# Mutating a nanobody against a STAS/SEC14 domain protein

The target is a STAS/SEC14 domain-containing protein from Bacteroidota: MSTVVSQAEKVTIKEQTDVQAAMITFHGSLKSEEYRAAMLSNYDLCQQPHIKNWLQNNTDAGVLSLDDQKWVSENLIPKAAQEVEKIAVVVSKDVFRKFAAKNILDKQKGKLNFQYFNNLEDAKAWLKA

The binder is a nanobody, starting from this sequence: EVQLLESGGGEVQPGGSLRLSCAASGFTFSDYDMSWYRQAPGKQREWVSTIDDDGNIYYAESVKGRFTISRDNAKNTLYLQMSSLRAEDTAVYYCAKHEITEDDFYYYVNYYWGQGTLVTVKP

Backbone model:
């Protein structure tokens, strides 16, 4: 079951009840300020007590600038990690293969319950576990 | 500074062929995976093919059997041989180099792009 919380041309925020997640989905590239505002809106949603997880669907996302990637790492993820139990990020199959080739998937252990996936179903299964 | 310069685009009939080239400079070409992406009007940029630094080759399903990626490390040049072209292959084609950077527990993909070369397959 899902409930749409916010919908714009390039970004949708939903509550995904079956995995207790604040789910944000990107389509294409956004301006930096739009991207960051959307990420902060999903963070606001994840502060509600029935939300346990962050689910990010980047399957169709545009290429994120290096500055925005650094902003996420430095400003958003540490705050989100304090509010949620698990963070799942679905990436395109090409990005997933790049990460697998560099053994990144094995290195994601311990610090933050954070994993990358190449499809939404595996991400949801992991969030339920 | 990383520079990628694509060439070889043009107009072609359905079923035709084109060969794209990408001249690379500003980095040790043989050490990096190299990729082709494309962007059709009104659509997102999509991955086409990759050849890694070990020579392993990967294709998007939509181009398998029709496109061939290759590299010449002595000339610092990436190639894409396109055959059996279709109207849906019309796009600006981009040469790409990527780097993956770790910052604490987060991994970034930083892309370096060429300016692109237009391929038009007539209806």
């Amino acid at each position: 079951m899902s409930t749409v919380v916010s919908q714009a041309e390039k970004v949708t925020i939903k509550e995904q009840t079956d995995v207790q997640a604040a789910m944000i989905t990107f389509h294409g590239s956004l301006k930096s300020e739009e991207y960051r505002a959307a990420m902060l809106s999903n963070y606001d949603l994840c502060q509600q007590p029935h939300i346990k997880n962050w689910l990010q669907n980047n399957t169709d996302a545009g290429v994120l600038s290096l500055d925005d990637q650094k902003w996420v790492s430095e400003n958003l993820i540490p705050k989100a990690a304090q509010e949620v139990e698990k963070i799942a990020v679905v990436v395109s199959k090409d990005v997933f293969r790049k990460f697998a080739a560099k053994n990144i998937l094995d290195k994601q252990k311990g610090k933050l319950n954070f994993q990358y996936f190449n499809n939404l179903e595996d991400a949801k299964a992991w969030l339920k576990a | 500074e990383v520079q990628l310069l694509e060439s070889g685009g043009g107009e072609v009939q359905p079923g035709g062929s084109l060969r794209l080239s990408c001249a690379a400079s500003g980095f040790t070409f043989s050490d990096y995976d190299m990729s082709w992406y494309r962007q059709a009007p009104g659509k997102q940029r999509e991955w086409v093919s990759t050849i890694d630094d070990d020579g392993n080759i990967y294709y998007a399903e939509s181009v398998k059997g029709r496109f061939t990626i290759s590299r010449d490390n002595a000339k610092n040049t990436l190639y894409l041989q396109m055959s059996s072209l279709r109207a849906e292959d019309t796009a600006v084609y981009y040469c790409a180099k990527h780097e993956i950077t770790e910052d604490d527990f987060y991994y970034y993909v930083n892309y370096y792009w060429g300016q692109g070369t237009l391929v038009t397959v007539k209806p």

Numbering is sequential along each chain. The target site spans helical residues from Gln69 to Ile77 and from Asp94 to Phe99, with Phe114 on a strand and Val63 and Ile104 in loops. The nanobody covers most of it with its third binding loop, CDR3, while its framework meets target Asp94.

All structures and outcomes here are predicted, not measured. Each round mutates the current lead, initially the starting design, and mutations carry forward only if the variant improves on it.

## Round 1: Y108F

Binder Tyr108, in CDR3, lies against target Leu66, Gln69, Lys70 and Ser73. Removing its hydroxyl is expected to hurt. No reliable pose emerges, but these largely polar neighbors may favor the hydroxyl.

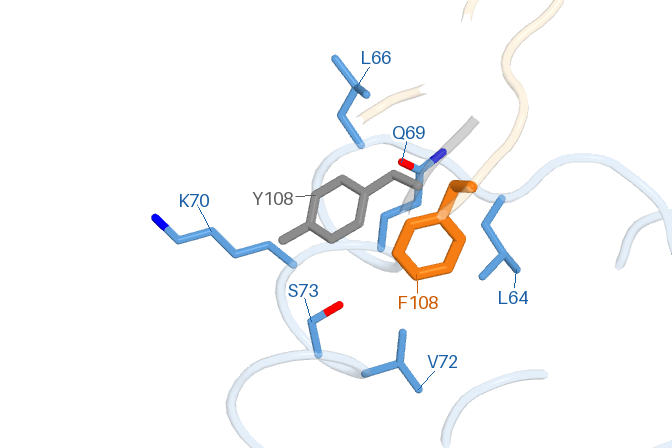
Y108F near target Leu66, Gln69 and Ser73, with the old side chain gray, the new one orange and target residues blue. The close-ups each come from a single predicted structure, whose polar contacts are dashed; the text follows the consensus of the predictions, so the two can differ.

## Round 2: Y106L/Y107W

In CDR3, Tyr106 touches target Gln69, Val72, Ser73, Ile77 and Phe114, while Tyr107 touches target Phe99, Ile104 and Gln108. The pair underperforms in silico. Its placement is uncertain; losing one ring or enlarging the other could spoil the fit.

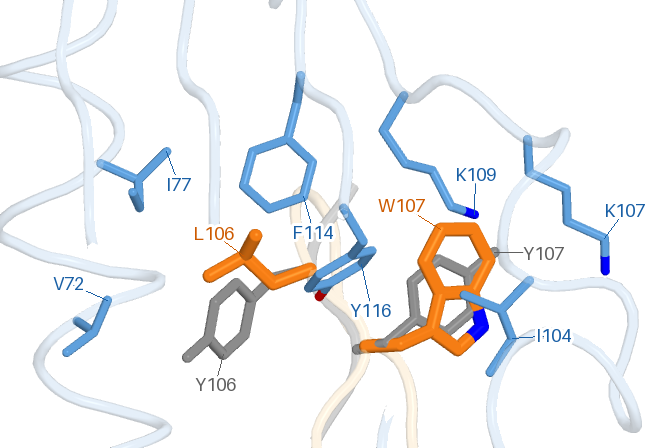
Y106L/Y107W beside target Ile77, Ile104 and Phe114.

## Round 3: Y58W/N110V

CDR2 Tyr58 rests on target Arg97, and CDR3 Asn110 on target Leu66. The variant is inferior by the score. With no dependable model, neither tryptophan's bulk nor the lost amide can be singled out.

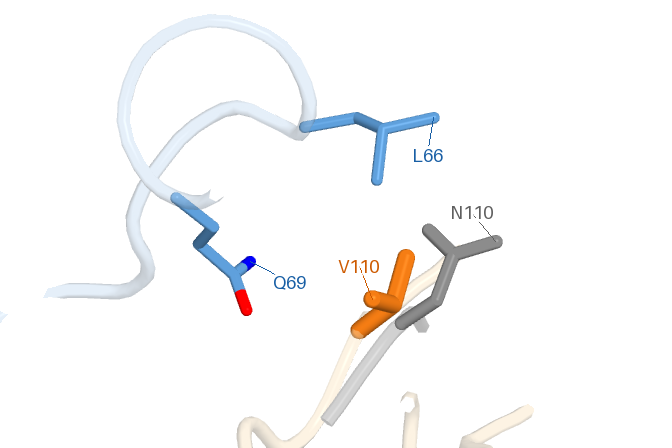
N110V with target Leu66 and Gln69.

## Round 4: I100V/V109G

CDR3 Ile100 contacts target Lys98, Phe99 and Ile104. Binder Val109 also meets that phenylalanine, and its backbone hydrogen-bonds to target Gln69. Shrinking both is expected to hurt. The complex is unresolved, possibly because less nonpolar surface covers target Phe99.

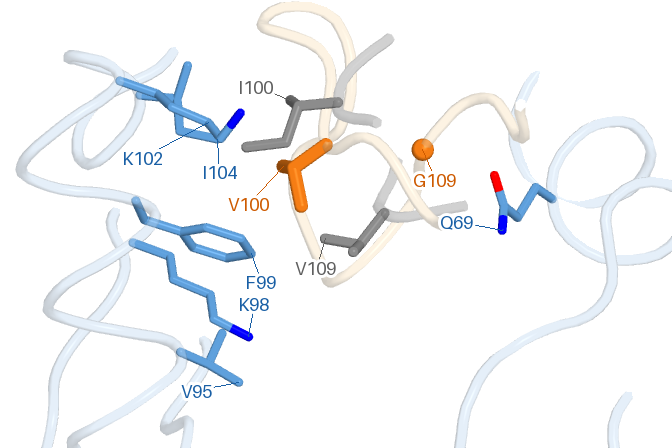
I100V/V109G near target Gln69, Phe99 and Ile104.

## Round 5: D103N

CDR3 Asp103 sits near target Glu74, another negative charge. The neutral amide underperforms in silico and yields no trustworthy pose. Relieving repulsion would ordinarily help, so the contacts do not explain this.

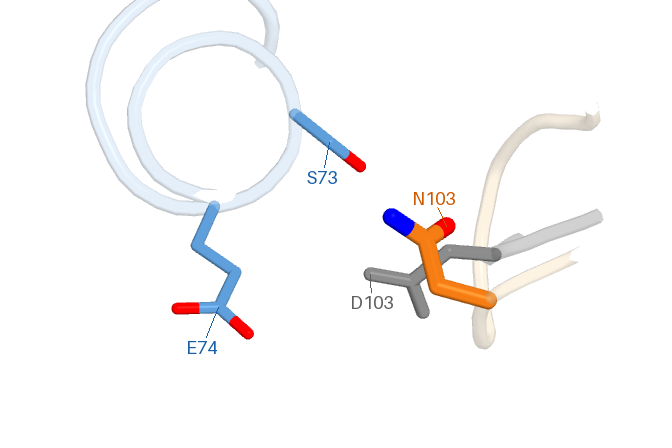
D103N laid onto the earlier pose, beside target Ser73 and Glu74.

## Round 6: Y107R

Binder Tyr107 covers target Phe99, Ile104 and Gln108. Arginine is far inferior by the score. It cannot be placed reliably, and its charge probably suits this mostly nonpolar patch poorly.

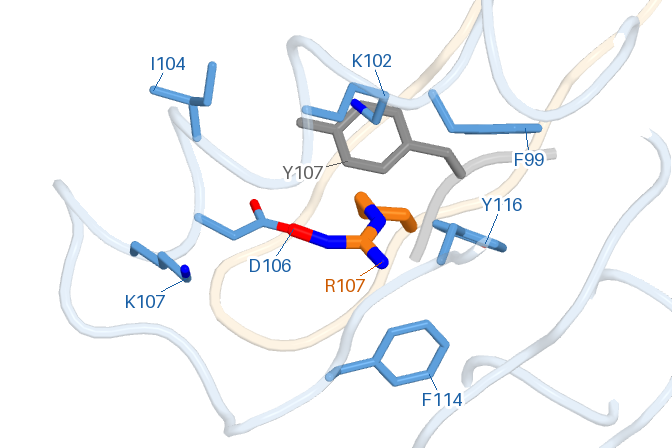
Y107R among target Phe99, Ile104 and Tyr116.

## Round 7: Y58D/I100L

Binder Tyr58 leans on target Arg97, and binder Ile100 on target Lys98, Phe99 and Ile104. Together the mutations are expected to hurt. No clear pose shows whether the lost ring, added charge or altered branching is responsible.

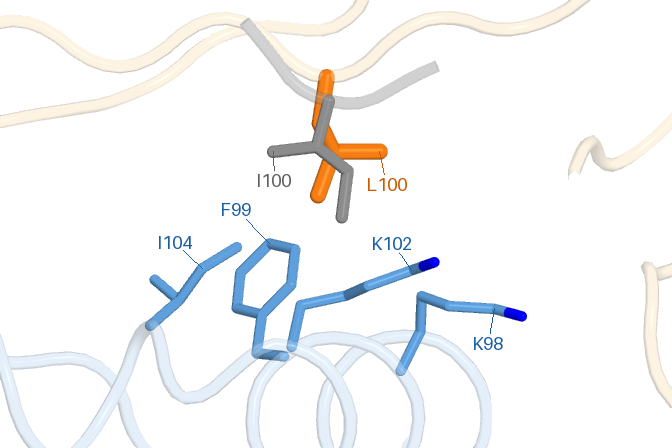
I100L with target Lys98, Phe99 and Ile104.

## Round 8: Y106L/Y111E

Binder Tyr106 bridges the target's Gln69–Ile77 stretch and Phe114, while CDR3 Tyr111 touches target Val63. This variant underperforms in silico. Its geometry is uncertain, but removing rings from hydrophobic partners is a plausible cost.

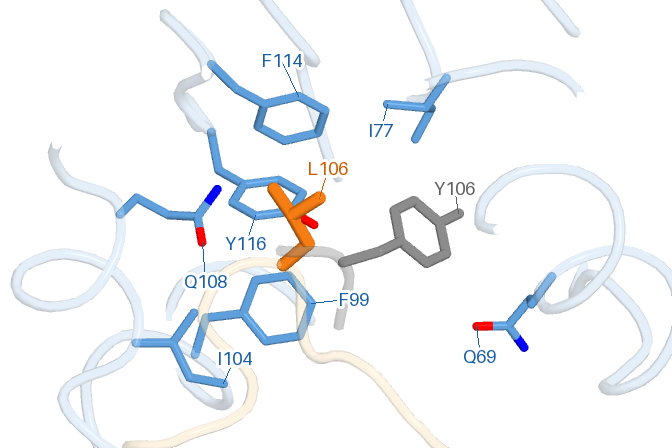
Y106L laid onto the earlier pose, near target Gln69, Ile77 and Phe114.

## Round 9: Y58F/Y108Q

Binder Tyr58 contacts target Arg97, and binder Tyr108 contacts target Leu66, Gln69, Lys70 and Ser73. The combination is inferior by the score and lacks a convincing pose. Either the hydroxyl at 58 or the ring at 108 may matter.

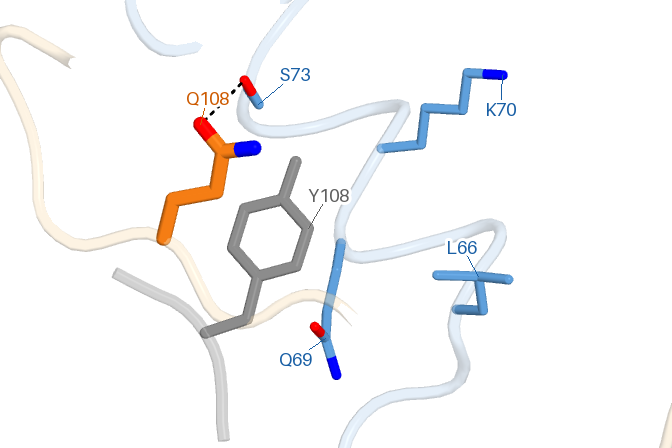
Y108Q beside target Leu66, Gln69, Lys70 and Ser73.

## Round 10: H98D/Y107P

CDR3 His98 lies against target Lys98, and binder Tyr107 against the target's Phe99 patch. The pair is expected to hurt. No firm pose results; proline's lost packing and restricted backbone may outweigh any attraction between aspartate and lysine.

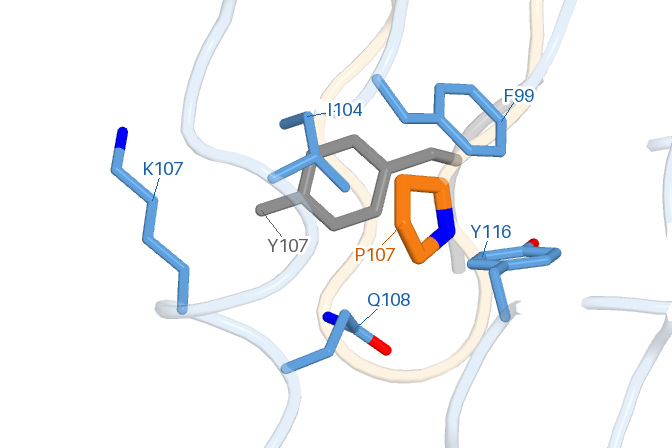
Y107P near target Phe99, Ile104 and Gln108.

## Round 11: H98M

Binder His98, touching target Lys98, now changes alone. Methionine is about level by the score, so the current lead stays. It keeps that contact, and binder Asp33 and Asp53 gain salt bridges to the lysine. Losses elsewhere, including binder Tyr37's hydrogen bond to target Asp94, may offset these.

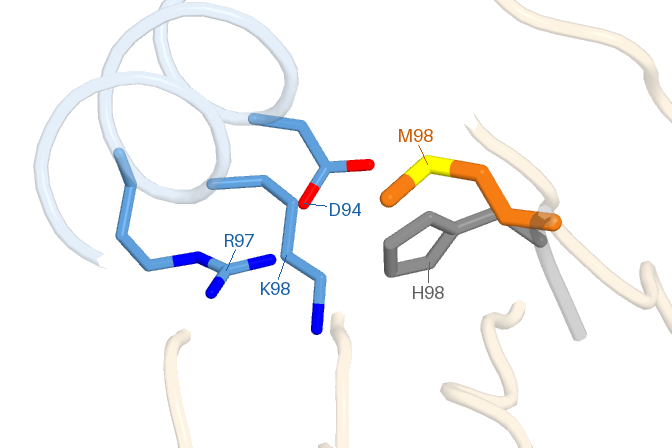
H98M with target Asp94, Arg97 and Lys98.

## Round 12: I100L

Binder Ile100 sits against target Lys98, Phe99 and Ile104. Leucine outperforms it in silico, giving a new current lead.

Leucine keeps the same partners, but the pose shifts: binder Asp33 forms a salt bridge with target Lys98, and binder His98 hydrogen-bonds to target Asp94. Moving the branch away from the backbone may let the loop settle better. This also implicates Y58D in round 7.

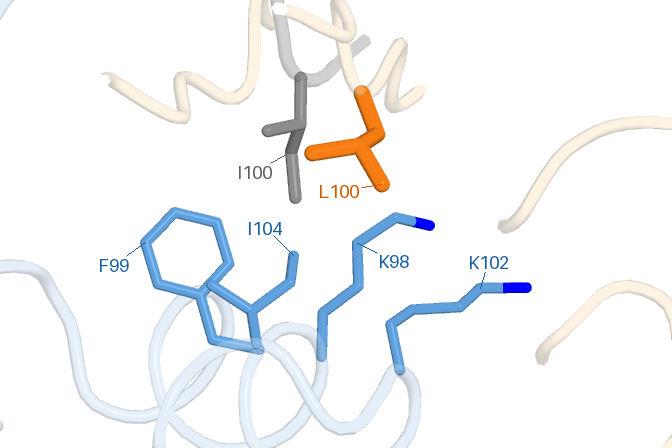
I100L near target Lys98, Phe99 and Ile104, with the old binder laid onto the new pose.

## Round 13: Y107R

Binder Tyr107 now touches target Phe99 and Ile104, and its backbone hydrogen-bonds to target Tyr116. Arginine underperforms severely in silico, again without a credible pose. Both backgrounds thus suggest a preference for an uncharged ring.

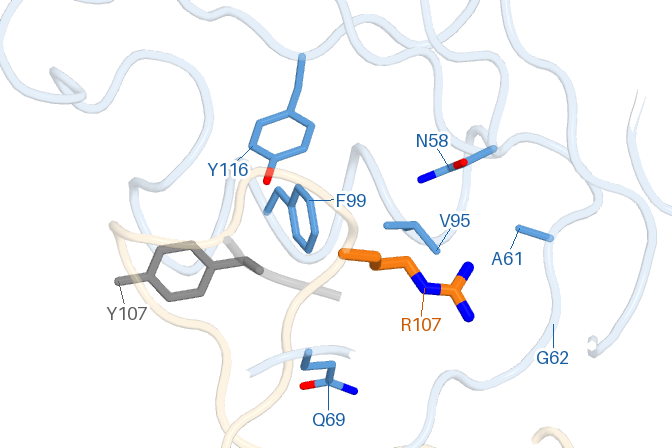
Y107R with target Val95, Phe99 and Tyr116.

## Round 14: H98A/Y112F

Binder His98 hydrogen-bonds to target Asp94, while CDR3 Tyr112 grazes target Val63. The mutations are expected to hurt greatly. The pose is uncertain; alanine may leave a gap, though the missing hydroxyl could contribute.

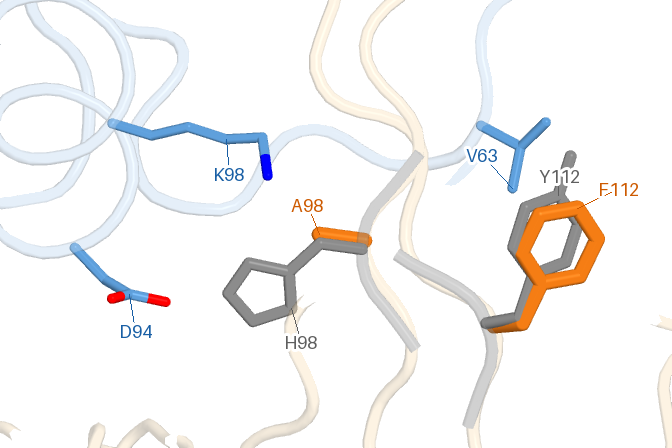
H98A/Y112F laid onto the earlier pose, near target Val63, Asp94 and Lys98.

## Round 15: H98I/Y108F

Binder His98 bonds to target Asp94. Binder Tyr108 now touches target Leu64 and hydrogen-bonds to the target's Gly62 backbone. The variant is superior by the score and becomes the current lead.

Binder Ile98 brushes target Val95, while binder Phe108 nestles against target Leu64, Gln69 and Val72. Framework Arg45 gains a salt bridge to target Asp60. More hydrophobic surroundings might suit phenylalanine better than in round 1, but the mutations' effects cannot be separated.

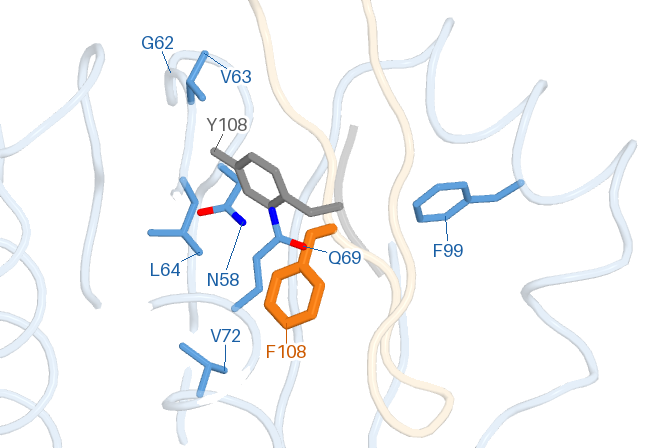
Y108F among target Leu64, Gln69 and Val72.

## Round 16: Y58W/N110G

Binder Tyr58 meets target Arg97. Binder Asn110 touches target Val63 and hydrogen-bonds to the target's Leu64 backbone. The pair is far inferior by the score.

Tryptophan retains the arginine contact, but glycine only skims target Ala61, Gly62 and Val63. The lost hydrogen bond and added flexibility are likely costs, although tryptophan may share the blame.

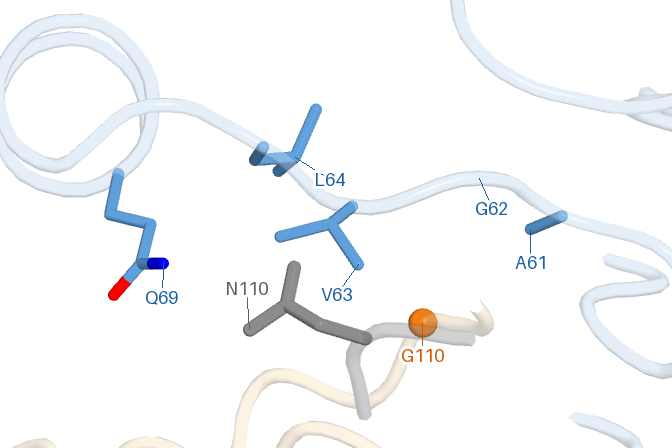
N110G beside target Ala61, Gly62, Val63 and Leu64.

## Round 17: D103G/N110S

Binder Asp103 touches target Lys70 and hydrogen-bonds to target Ser73, still near the target's acidic Glu74. Binder Asn110 holds target Val63 and Leu64. This variant outperforms the current lead in silico and replaces it.

Serine preserves the packing and backbone hydrogen bond, glycine makes no steady contact, and binder Phe105 gains packing against target Ile77 and Phe114. Less repulsion, a freer loop or serine's compactness could each contribute, though neutralizing position 103 was unfavorable in round 5.

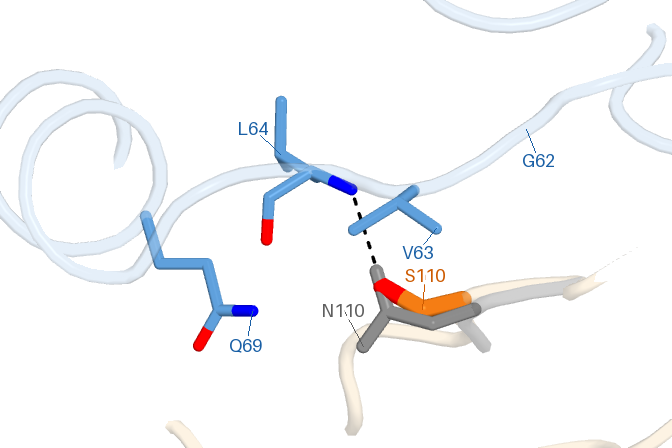
N110S near target Val63, Leu64 and Gln69.

## The H98I/I100L/D103G/Y108F/N110S design

The best design overall, far superior to the start by the score, is: EVQLLESGGGEVQPGGSLRLSCAASGFTFSDYDMSWYRQAPGKQREWVSTIDDDGNIYYAESVKGRFTISRDNAKNTLYLQMSSLRAEDTAVYYCAKIELTEGDFYYFVSYYWGQGTLVTVKP

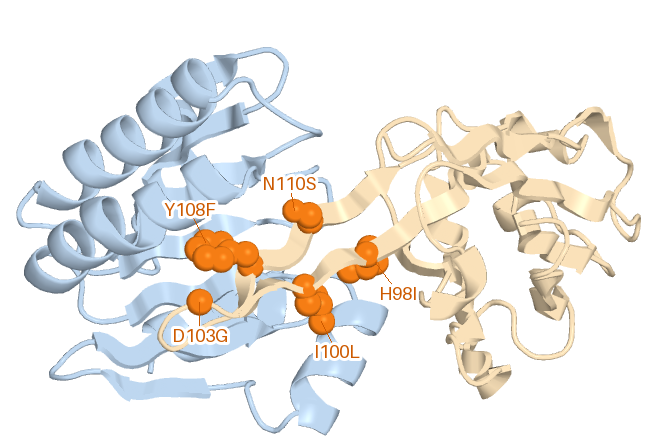
The final complex, with the target pale blue, the binder pale orange and the mutated side chains as orange spheres.

## What the target wants from a binder

The predictions favor a hydrophobic, aromatic CDR3. In the confidently modelled final interface, binder Leu100, Tyr107 and Val109 surround target Phe99. Binder Phe105 and Tyr106 cover target Ile77 and Phe114, and binder Phe108 meets target Leu64 and Val72. Leucine at 100 is the only improvement isolated on its own; isoleucine at 98, glycine at 103, phenylalanine at 108 and serine at 110 are supported only in pairs.

Polar contacts border this core. Binder Asp33, Arg45 and Asp104 pair with target Lys98, Asp60 and Lys109 respectively, while binder Ser110 and Tyr111 hydrogen-bond to the backbone of the target's Gly62–Leu64 loop.

The predictions most clearly disfavor arginine at binder position 107. On the weaker evidence of paired mutations, they also favor keeping tyrosine at 58, 106 and 111, and avoiding alanine at 98 and glycine at 109 or 110.